# Reshaping a minibinder against a Faecalicatena rhamnosidase domain

Target, from a Faecalicatena alpha-L-rhamnosidase C-terminal domain-containing protein: MGDFLYRRVLGIQNTGIGYDKIRLEPGYDFPLEWAEGTYHSVHGDIKLRWEKGTDGITISGNVPVNTEAALILPNGSEKGLGSGVFETFFNSRIGGCNNERI

Starting binder, 94 residues: SDYFELRFRLKDNDGKDKVEFTIIAPDGADEKILDLLFEAIKLWANVSSPEKKKKIVELIRKISDALSKGSPDEIEKVYDELEKEFEEIAKEIA

Computed backbone of the complex, before any changes:
């Protein structure tokens, strides 16, 4: 049961077997300045943070080794993520993001 | 892994109501109290009265404390009280 009630705030979802495939669908419309969380999966820690700024939203986190994730951006588009630490910025003015990984 | 961690900050429109919460709760925590938390946050965003916003923040603190510190039995015991408090505040806004 990958119904991590976070779909309202963080949107961390299991789309595979035991979180080997992950969907990240943050609740960007939720009235928070930022939210962050960690789900401790059998593959390691799934981390997600989103933070609203003046010009857009910074989205960062971690995808465990040997897993993959799909990140849903504020405009509904999907960005594929491999394992590892990630950080991206969604520019609200132009409706796109900068690819930035750590 | 038997728990999740969630941290968040309420939207700051004027810099006066910066409130941060940290919740550490078991995976599979009672869905009712989590729903109450999310509804309280939405209610907070939809009111303009500073007095009512403060009441809702206090309610959110009680819910967060129950989730983070309470056993399942303790959460069940306080849920009805917290739900009633939410409904009273919501009636004043409607």
């Amino acid at each position: 049961m990958g119904d991590f009630l976070y779909r309202r705030v963080l949107g961390i979802q299991n789309t595979g077997i035991g979180y080997d495939k992950i969907r990240l669908e943050p609740g960007y419309d939720f009235p928070l300045e930022w939210a962050e969380g960690t789900y401790h999966s059998v593959h390691g820690d799934i981390k997600l943070r989103w933070e609203k700024g003046t010009d857009g939203i910074t989205i960062s986190g971690n995808v465990p080794v040997n897993t993959e994730a799909a990140l849903i951006l504020p405009n509904g588009s999907e960005k594929g993520l491999g394992s590892g630490v990630f950080e991206t910025f969604f520019n609200s003015r132009i409706g796109g993001c900068n690819n930035e990984r750590i | 892994s038997d728990y999740f961690e969630l941290r968040f900050r309420l939207k700051d429109n004027d810099g006066k109501d910066k409130v941060e919460f940290t919740i550490i709760a078991p995976d599979g925590a009672d869905e009712k109290i989590l729903d109450l938390l999310f509804e309280a946050i939405k209610l907070w965003a939809n009111v303009s009265s500073p007095e009512k916003k403060k009441k809702i923040v206090e309610l959110i603190r009680k819910i967060s404390d129950a989730l983070s510190k309470g056993s399942p039995d303790e959460i069940e015991k306080v849920y009805d009280e917290l739900e009633k408090e939410f409904e009273e505040i919501a009636k004043e806004i409607a």

The binder's first strand pairs with the target strand running from E33 to H40, while its first helix lies against target loop residues, including R8, V9, F30 and P31. All structures and binding effects here are computed, and none comes from an experiment.

Each step makes replacements in the working design, the best so far, and is judged against it. Residues belong to the binder unless assigned to the target.

## Step 1: F8I

What is the expected affinity change for F8I?

Prediction: A decrease. Isoleucine keeps this strand position's contacts with target L32 and A35, but its smaller, branched side chain probably fills the space less well. D27 also loses its hold on target Y39.

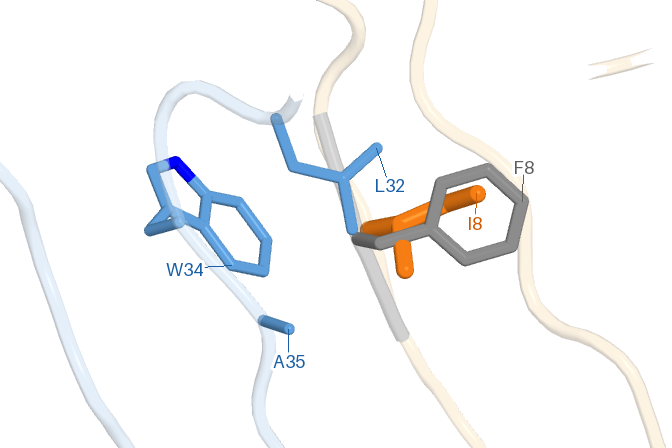
F8I beside target L32, W34 and A35, with the old side chain gray, the new one orange and target residues blue. Throughout, dashed lines are the polar contacts of just the one model drawn; the discussion ignores those that don't recur across predictions.

## Step 2: L6R + F8N

What does L6R + F8N do to modelled affinity?

Prediction: Lowers it. The variant has no reliable docked structure. L6 and F8 normally rest on target L10, L32 and A35, a nonpolar surface that plausibly rejects charged or polar substitutes.

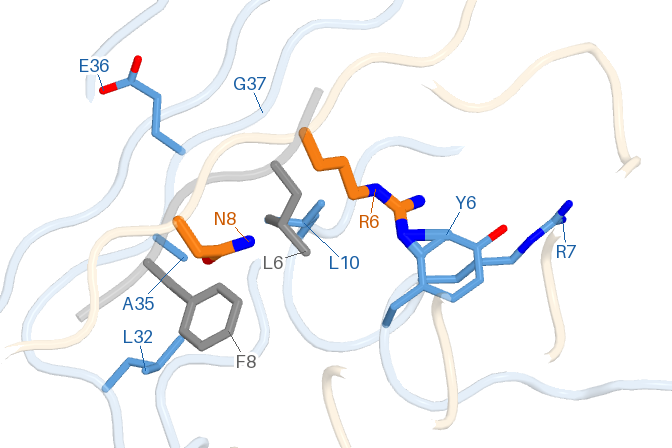
L6R + F8N near target L10, L32 and A35.

## Step 3: R9W + D12K

Does R9W + D12K improve or worsen predicted binding?

Prediction: Neither; it looks neutral. Tryptophan stays against target W34 but loses R9's backbone hydrogen bonds and its salt bridge to target E33. K11 picks up a bridge to that glutamate, perhaps compensating. Loop position 12 has no lasting contact either way.

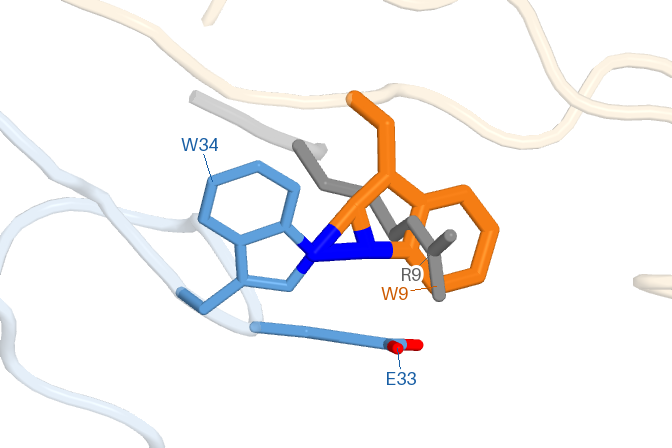
R9W beside target E33 and W34.

## Step 4: D2N + I56V

In which direction does D2N + I56V push computed binding?

Prediction: Upward, and both replacements join the working design. N2 removes a negative charge from the opening loop and just brushes target H40. Position 56, in the second helix, makes no lasting target contact. These contacts do little to explain the gain.

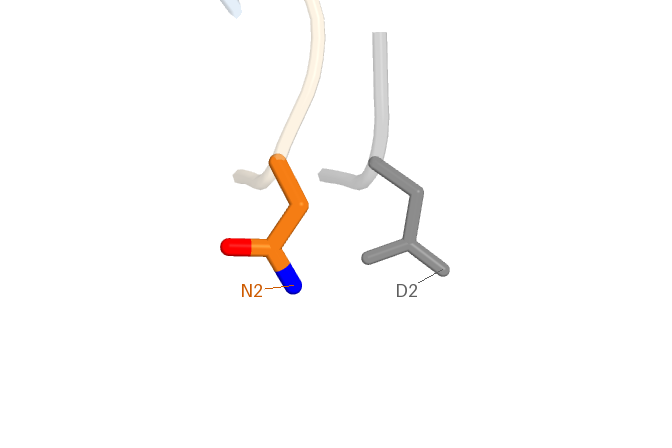
D2N, with no target residue close enough to draw.

## Step 5: L6F + D12E

Is L6F + D12E expected to favour or disfavour binding?

Prediction: It does neither. F6 keeps leucine's contacts with target V9 and L10 and reaches target A35, which F8 gives up. E12 loses the backbone hydrogen bond D12 now makes to target E33, while K11 gains a salt bridge there. The changes may cancel.

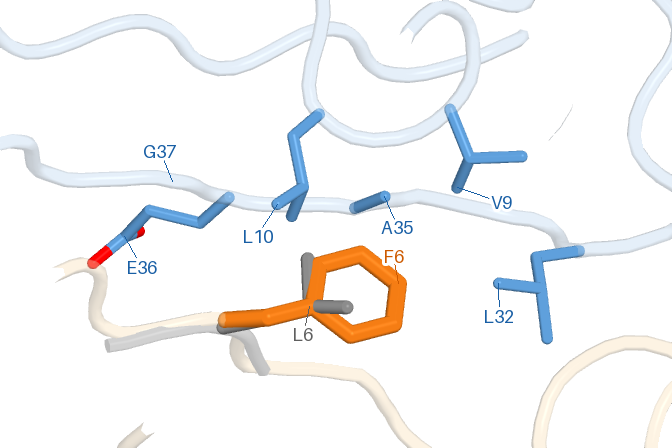
L6F beside target V9, L10 and A35.

## Step 6: L6K + L10M

What affinity change is expected from L6K + L10M?

Prediction: A decrease. K6 still lies on target V9 and L10 and adds a hydrogen bond to the V9 backbone, while M10 makes firmer contact with target L32. Placing a charge on a nonpolar patch may cost more than these contacts repay, though neither replacement is tested alone.

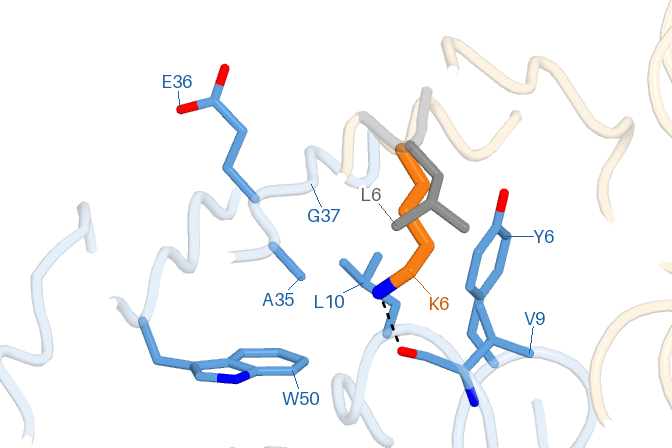
L6K near target V9, L10 and A35.

## Step 7: L6M + A25I

What does L6M + A25I do to predicted affinity?

Prediction: Raises it, and both are kept. Flexible, nonpolar methionine retains target V9 and L10. I25, on the second strand, has no lasting target contact. F4, I41 and K42 gain contacts with target I12, L32 and F30 respectively, suggesting that the pair helps the binder settle more snugly.

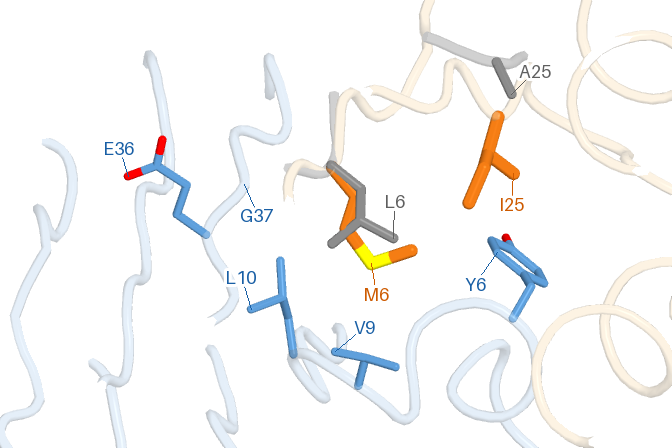
L6M + A25I near target Y6, V9 and L10.

## Step 8: F8Y + D12R

Does F8Y + D12R improve or worsen modelled binding?

Prediction: Worsens it greatly. Y8 still touches target L32 and A35, and R12 keeps the backbone bond to target E33 while removing a clash of like charges. I41 loses target L32. Tyrosine's hydroxyl may suit this nonpolar spot poorly, but R12 could also be responsible.

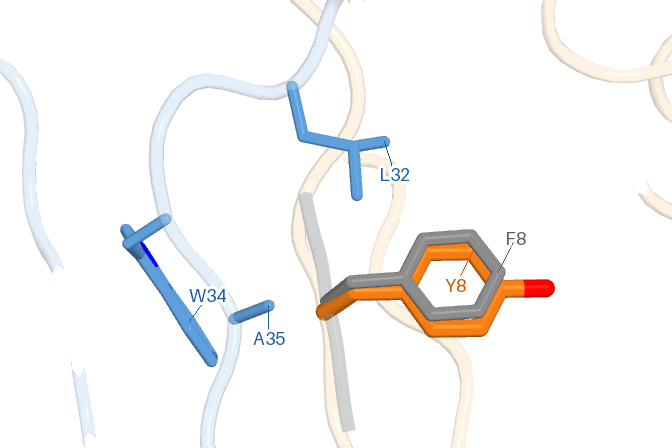
F8Y beside target L32, W34 and A35.

## Step 9: R7W + D27S

Which way does R7W + D27S push predicted binding?

Prediction: Sharply downward. W7 preserves strand pairing and contact with target W34, but cannot make arginine's salt bridge to target E36, a likely cost. S27 gives up a faint loop contact with target Y39, and K11 loses its backbone bond to target P31.

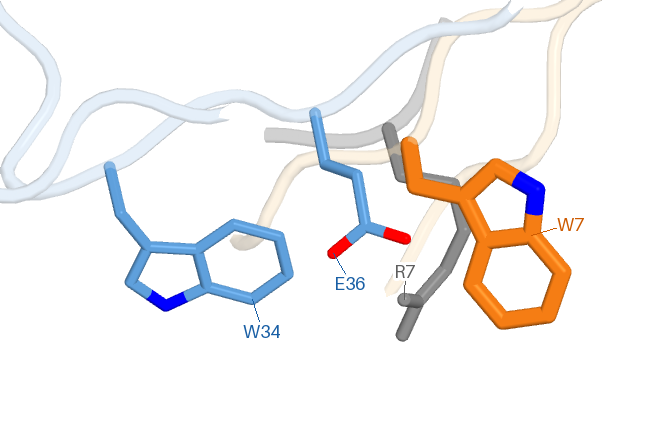
R7W beside target W34 and E36.

## Step 10: E31S

Does E31S favour or disfavour computed binding?

Prediction: It disfavours binding. Neither side chain at this first-helix position holds a target contact, so the contacts leave the result unexplained. Serine's weaker preference for helices is one possibility.

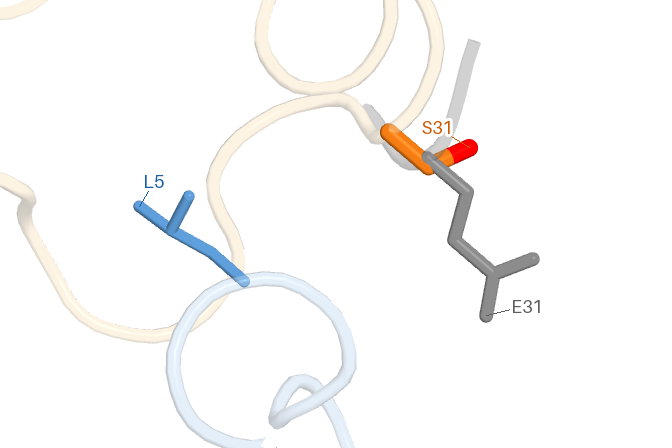
E31S near target L5.

## Step 11: E5R + R7Q

What is the expected affinity change for E5R + R7Q?

Prediction: A large decrease. Both strand positions keep their backbone bonds, to target T38 and E36 respectively, and Q7 still touches target W34. The salt bridge to target E36 disappears, as in step 9. That points to R7's charge, although the charge reversal at position 5 may contribute.

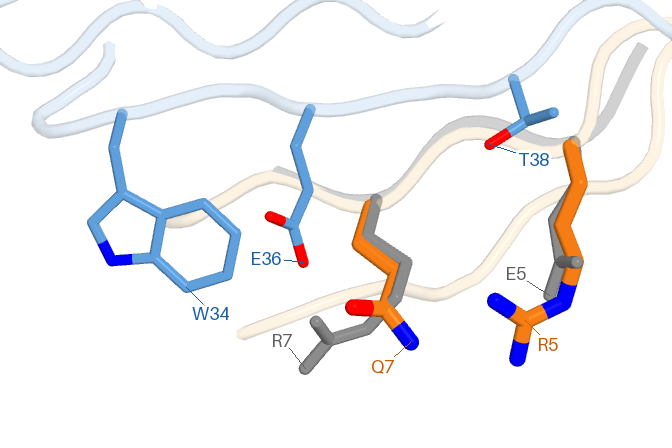
E5R + R7Q beside target W34, E36 and T38.

## Step 12: L10A

What does L10A do to modelled affinity?

Prediction: Lowers it. L10, at the end of the first strand, only grazes target P31, L32 and E33. With alanine, however, K11 loses its packing against target P31, and I41 loses both P31 and L32. Leucine probably supports its neighbours.

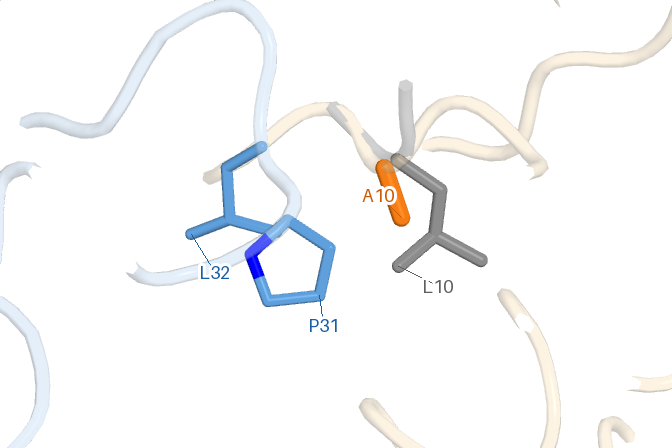
L10A beside target P31 and L32.

## Step 13: F8K + R9Y

Does F8K + R9Y improve or worsen predicted binding?

Prediction: Worsens it greatly, leaving no trustworthy docked structure. Lysine brings charge to the position facing target L32 and A35, and tyrosine cannot form R9's salt bridge to target E33. Since step 3 tolerates an aromatic at position 9, F8K is the stronger suspect.

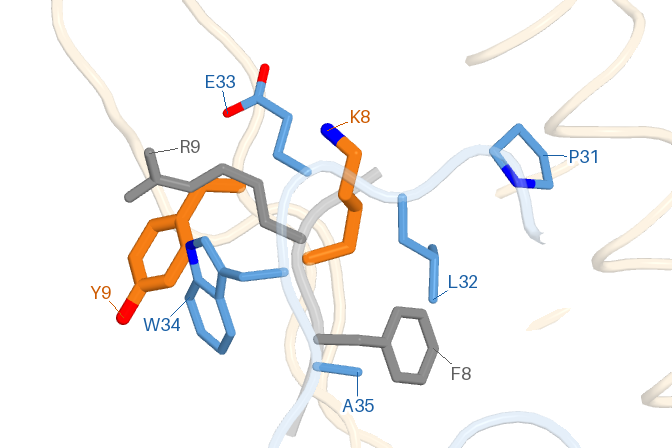
F8K + R9Y laid onto the earlier design's pose, near target L32, E33, W34 and A35.

## Step 14: D12N + E20V

In which direction does D12N + E20V push computed binding?

Prediction: Steeply downward. N12 removes the like-charge pairing with target E33 but loses the backbone bond to it. V20, on the second strand, still touches target W34. Step 5 loses the same bond without a net penalty, so the contacts do not readily explain this drop.

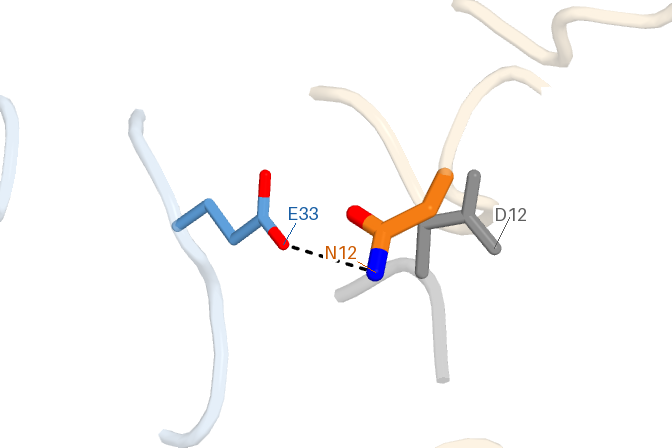
D12N near target E33, with the old binder laid onto the new pose.

## Step 15: K42E

Is K42E expected to favour or disfavour binding?

Prediction: It favours binding and is carried forward. Lysine at this helix position only rests on target F30. Glutamate keeps that contact, adds target P31 and forms a salt bridge with target R8. Complementing the arginine-bearing loop likely explains the gain, which comes despite R9 losing its bridge to target E33.

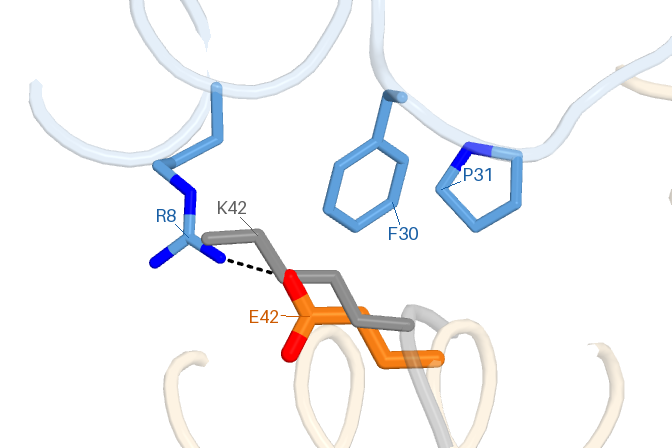
K42E beside target R8, F30 and P31.

## Step 16: F4M + F38Y

What affinity change is expected from F4M + F38Y?

Prediction: An increase, and both enter the working design. On the helix, Y38 extends phenylalanine's contacts with target R8, V9 and F30 to target Y6 and R7. On the strand, M4 makes only light contact where F4 packed broadly. E42 loses its bridge to target R8, while D27 gains a hydrogen bond to target Y39. Tyrosine's reach may help, but the pair shares the credit.

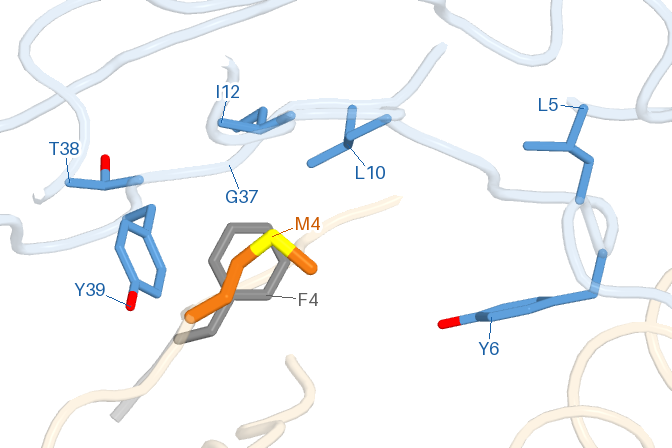
F4M near target L10, I12, T38 and Y39.

## Step 17: E20M + Y38L

What does E20M + Y38L do to predicted affinity?

Prediction: Lowers it. M20 keeps the contact with target W34, but L38 reaches only target R8 and F30, losing Y6, R7 and V9. E42 also loses the bridge it now makes to target R7. Leucine seems too small to span this loop surface, though M20 may play a part.

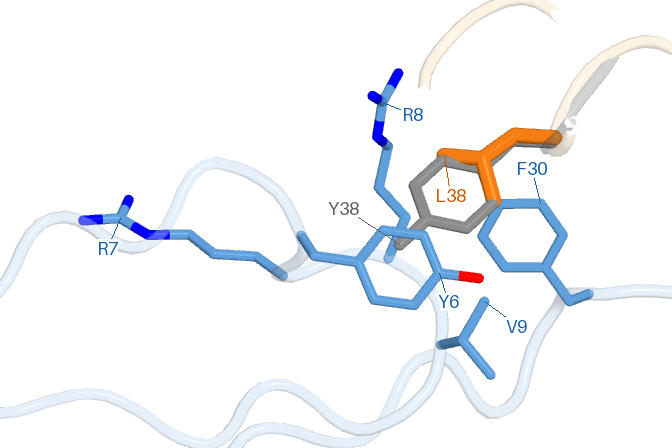
Y38L beside target Y6, R7, R8, V9 and F30.

## Step 18: N2W + I41Y

Does N2W + I41Y improve or worsen modelled binding?

Prediction: Worsens it greatly. W2 trades N2's present hydrogen bond with target Y39 for packing on target H40, S41 and V42, and D27 also lets go of Y39. On the helix, Y41 keeps isoleucine's partners, target P31 and L32. Lost hydrogen bonds or crowding by either ring could be the cause.

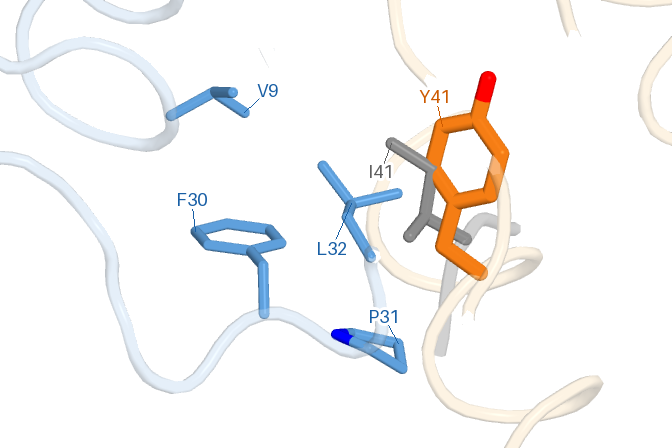
I41Y near target V9, F30, P31 and L32.

## Step 19: M6N + D12R

Which way does M6N + D12R push predicted binding?

Prediction: Far downward. Short, polar N6 keeps target L10 but loses V9, and R12 loses its hold on target E33. Poorer nonpolar packing is plausible, but R12 also appears in step 8's large drop, so either could matter.

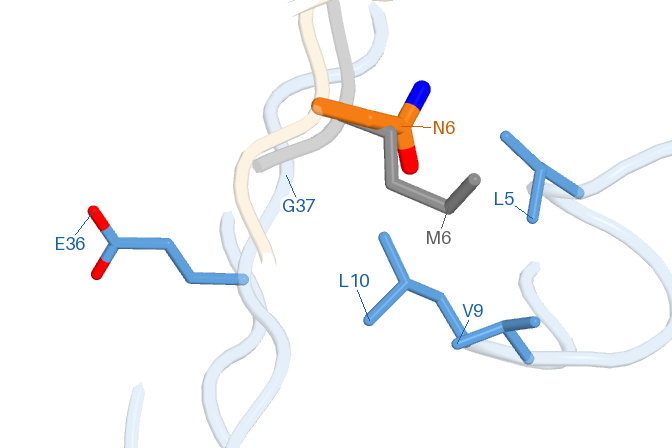
M6N near target V9 and L10.

## The final design

The best design overall comes from step 16 and carries D2N + F4M + L6M + A25I + F38Y + K42E + I56V. It is predicted to bind far better than the start, with a confidently modelled interface.

Final sequence: SNYMEMRFRLKDNDGKDKVEFTIIIPDGADEKILDLLYEAIELWANVSSPEKKKKVVELIRKISDALSKGSPDEIEKVYDELEKEFEEIAKEIA

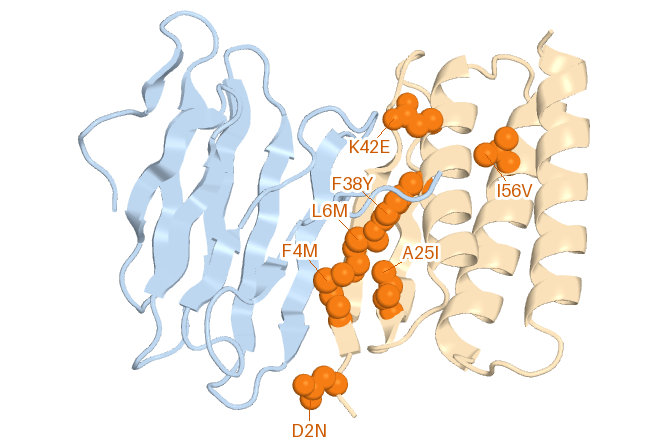
The final complex, with the target pale blue, the binder pale orange and side chains that differ from the start as orange spheres.

## What this target wants

The predictions favour a strand paired through positions 5, 7 and 9 with target T38, E36, W34 and E33. They favour phenylalanine at 8 against target L32 and A35, a nonpolar residue such as methionine at 6 against target V9 and L10, and leucine at 10 as support. Arginine at 7 suits target E36, while the salt bridge from position 9 appears dispensable.

On the helix, the preferred model has tyrosine at 38 across target Y6 to V9 and F30, isoleucine at 41 against target P31 and L32, and glutamate at 42 near target R7 and R8. The small polar residues N2 and D27 hydrogen-bond to target Y39.

The predictions argue against polar or charged residues at 6 and 8, losing the charge at 7, shrinking 10 or 38, arginine at 12, serine at 31, and bulky rings at 2 and 41 together. Most of these lessons come from paired replacements, so the evidence on single positions is firmest for F8I, L10A, E31S and K42E.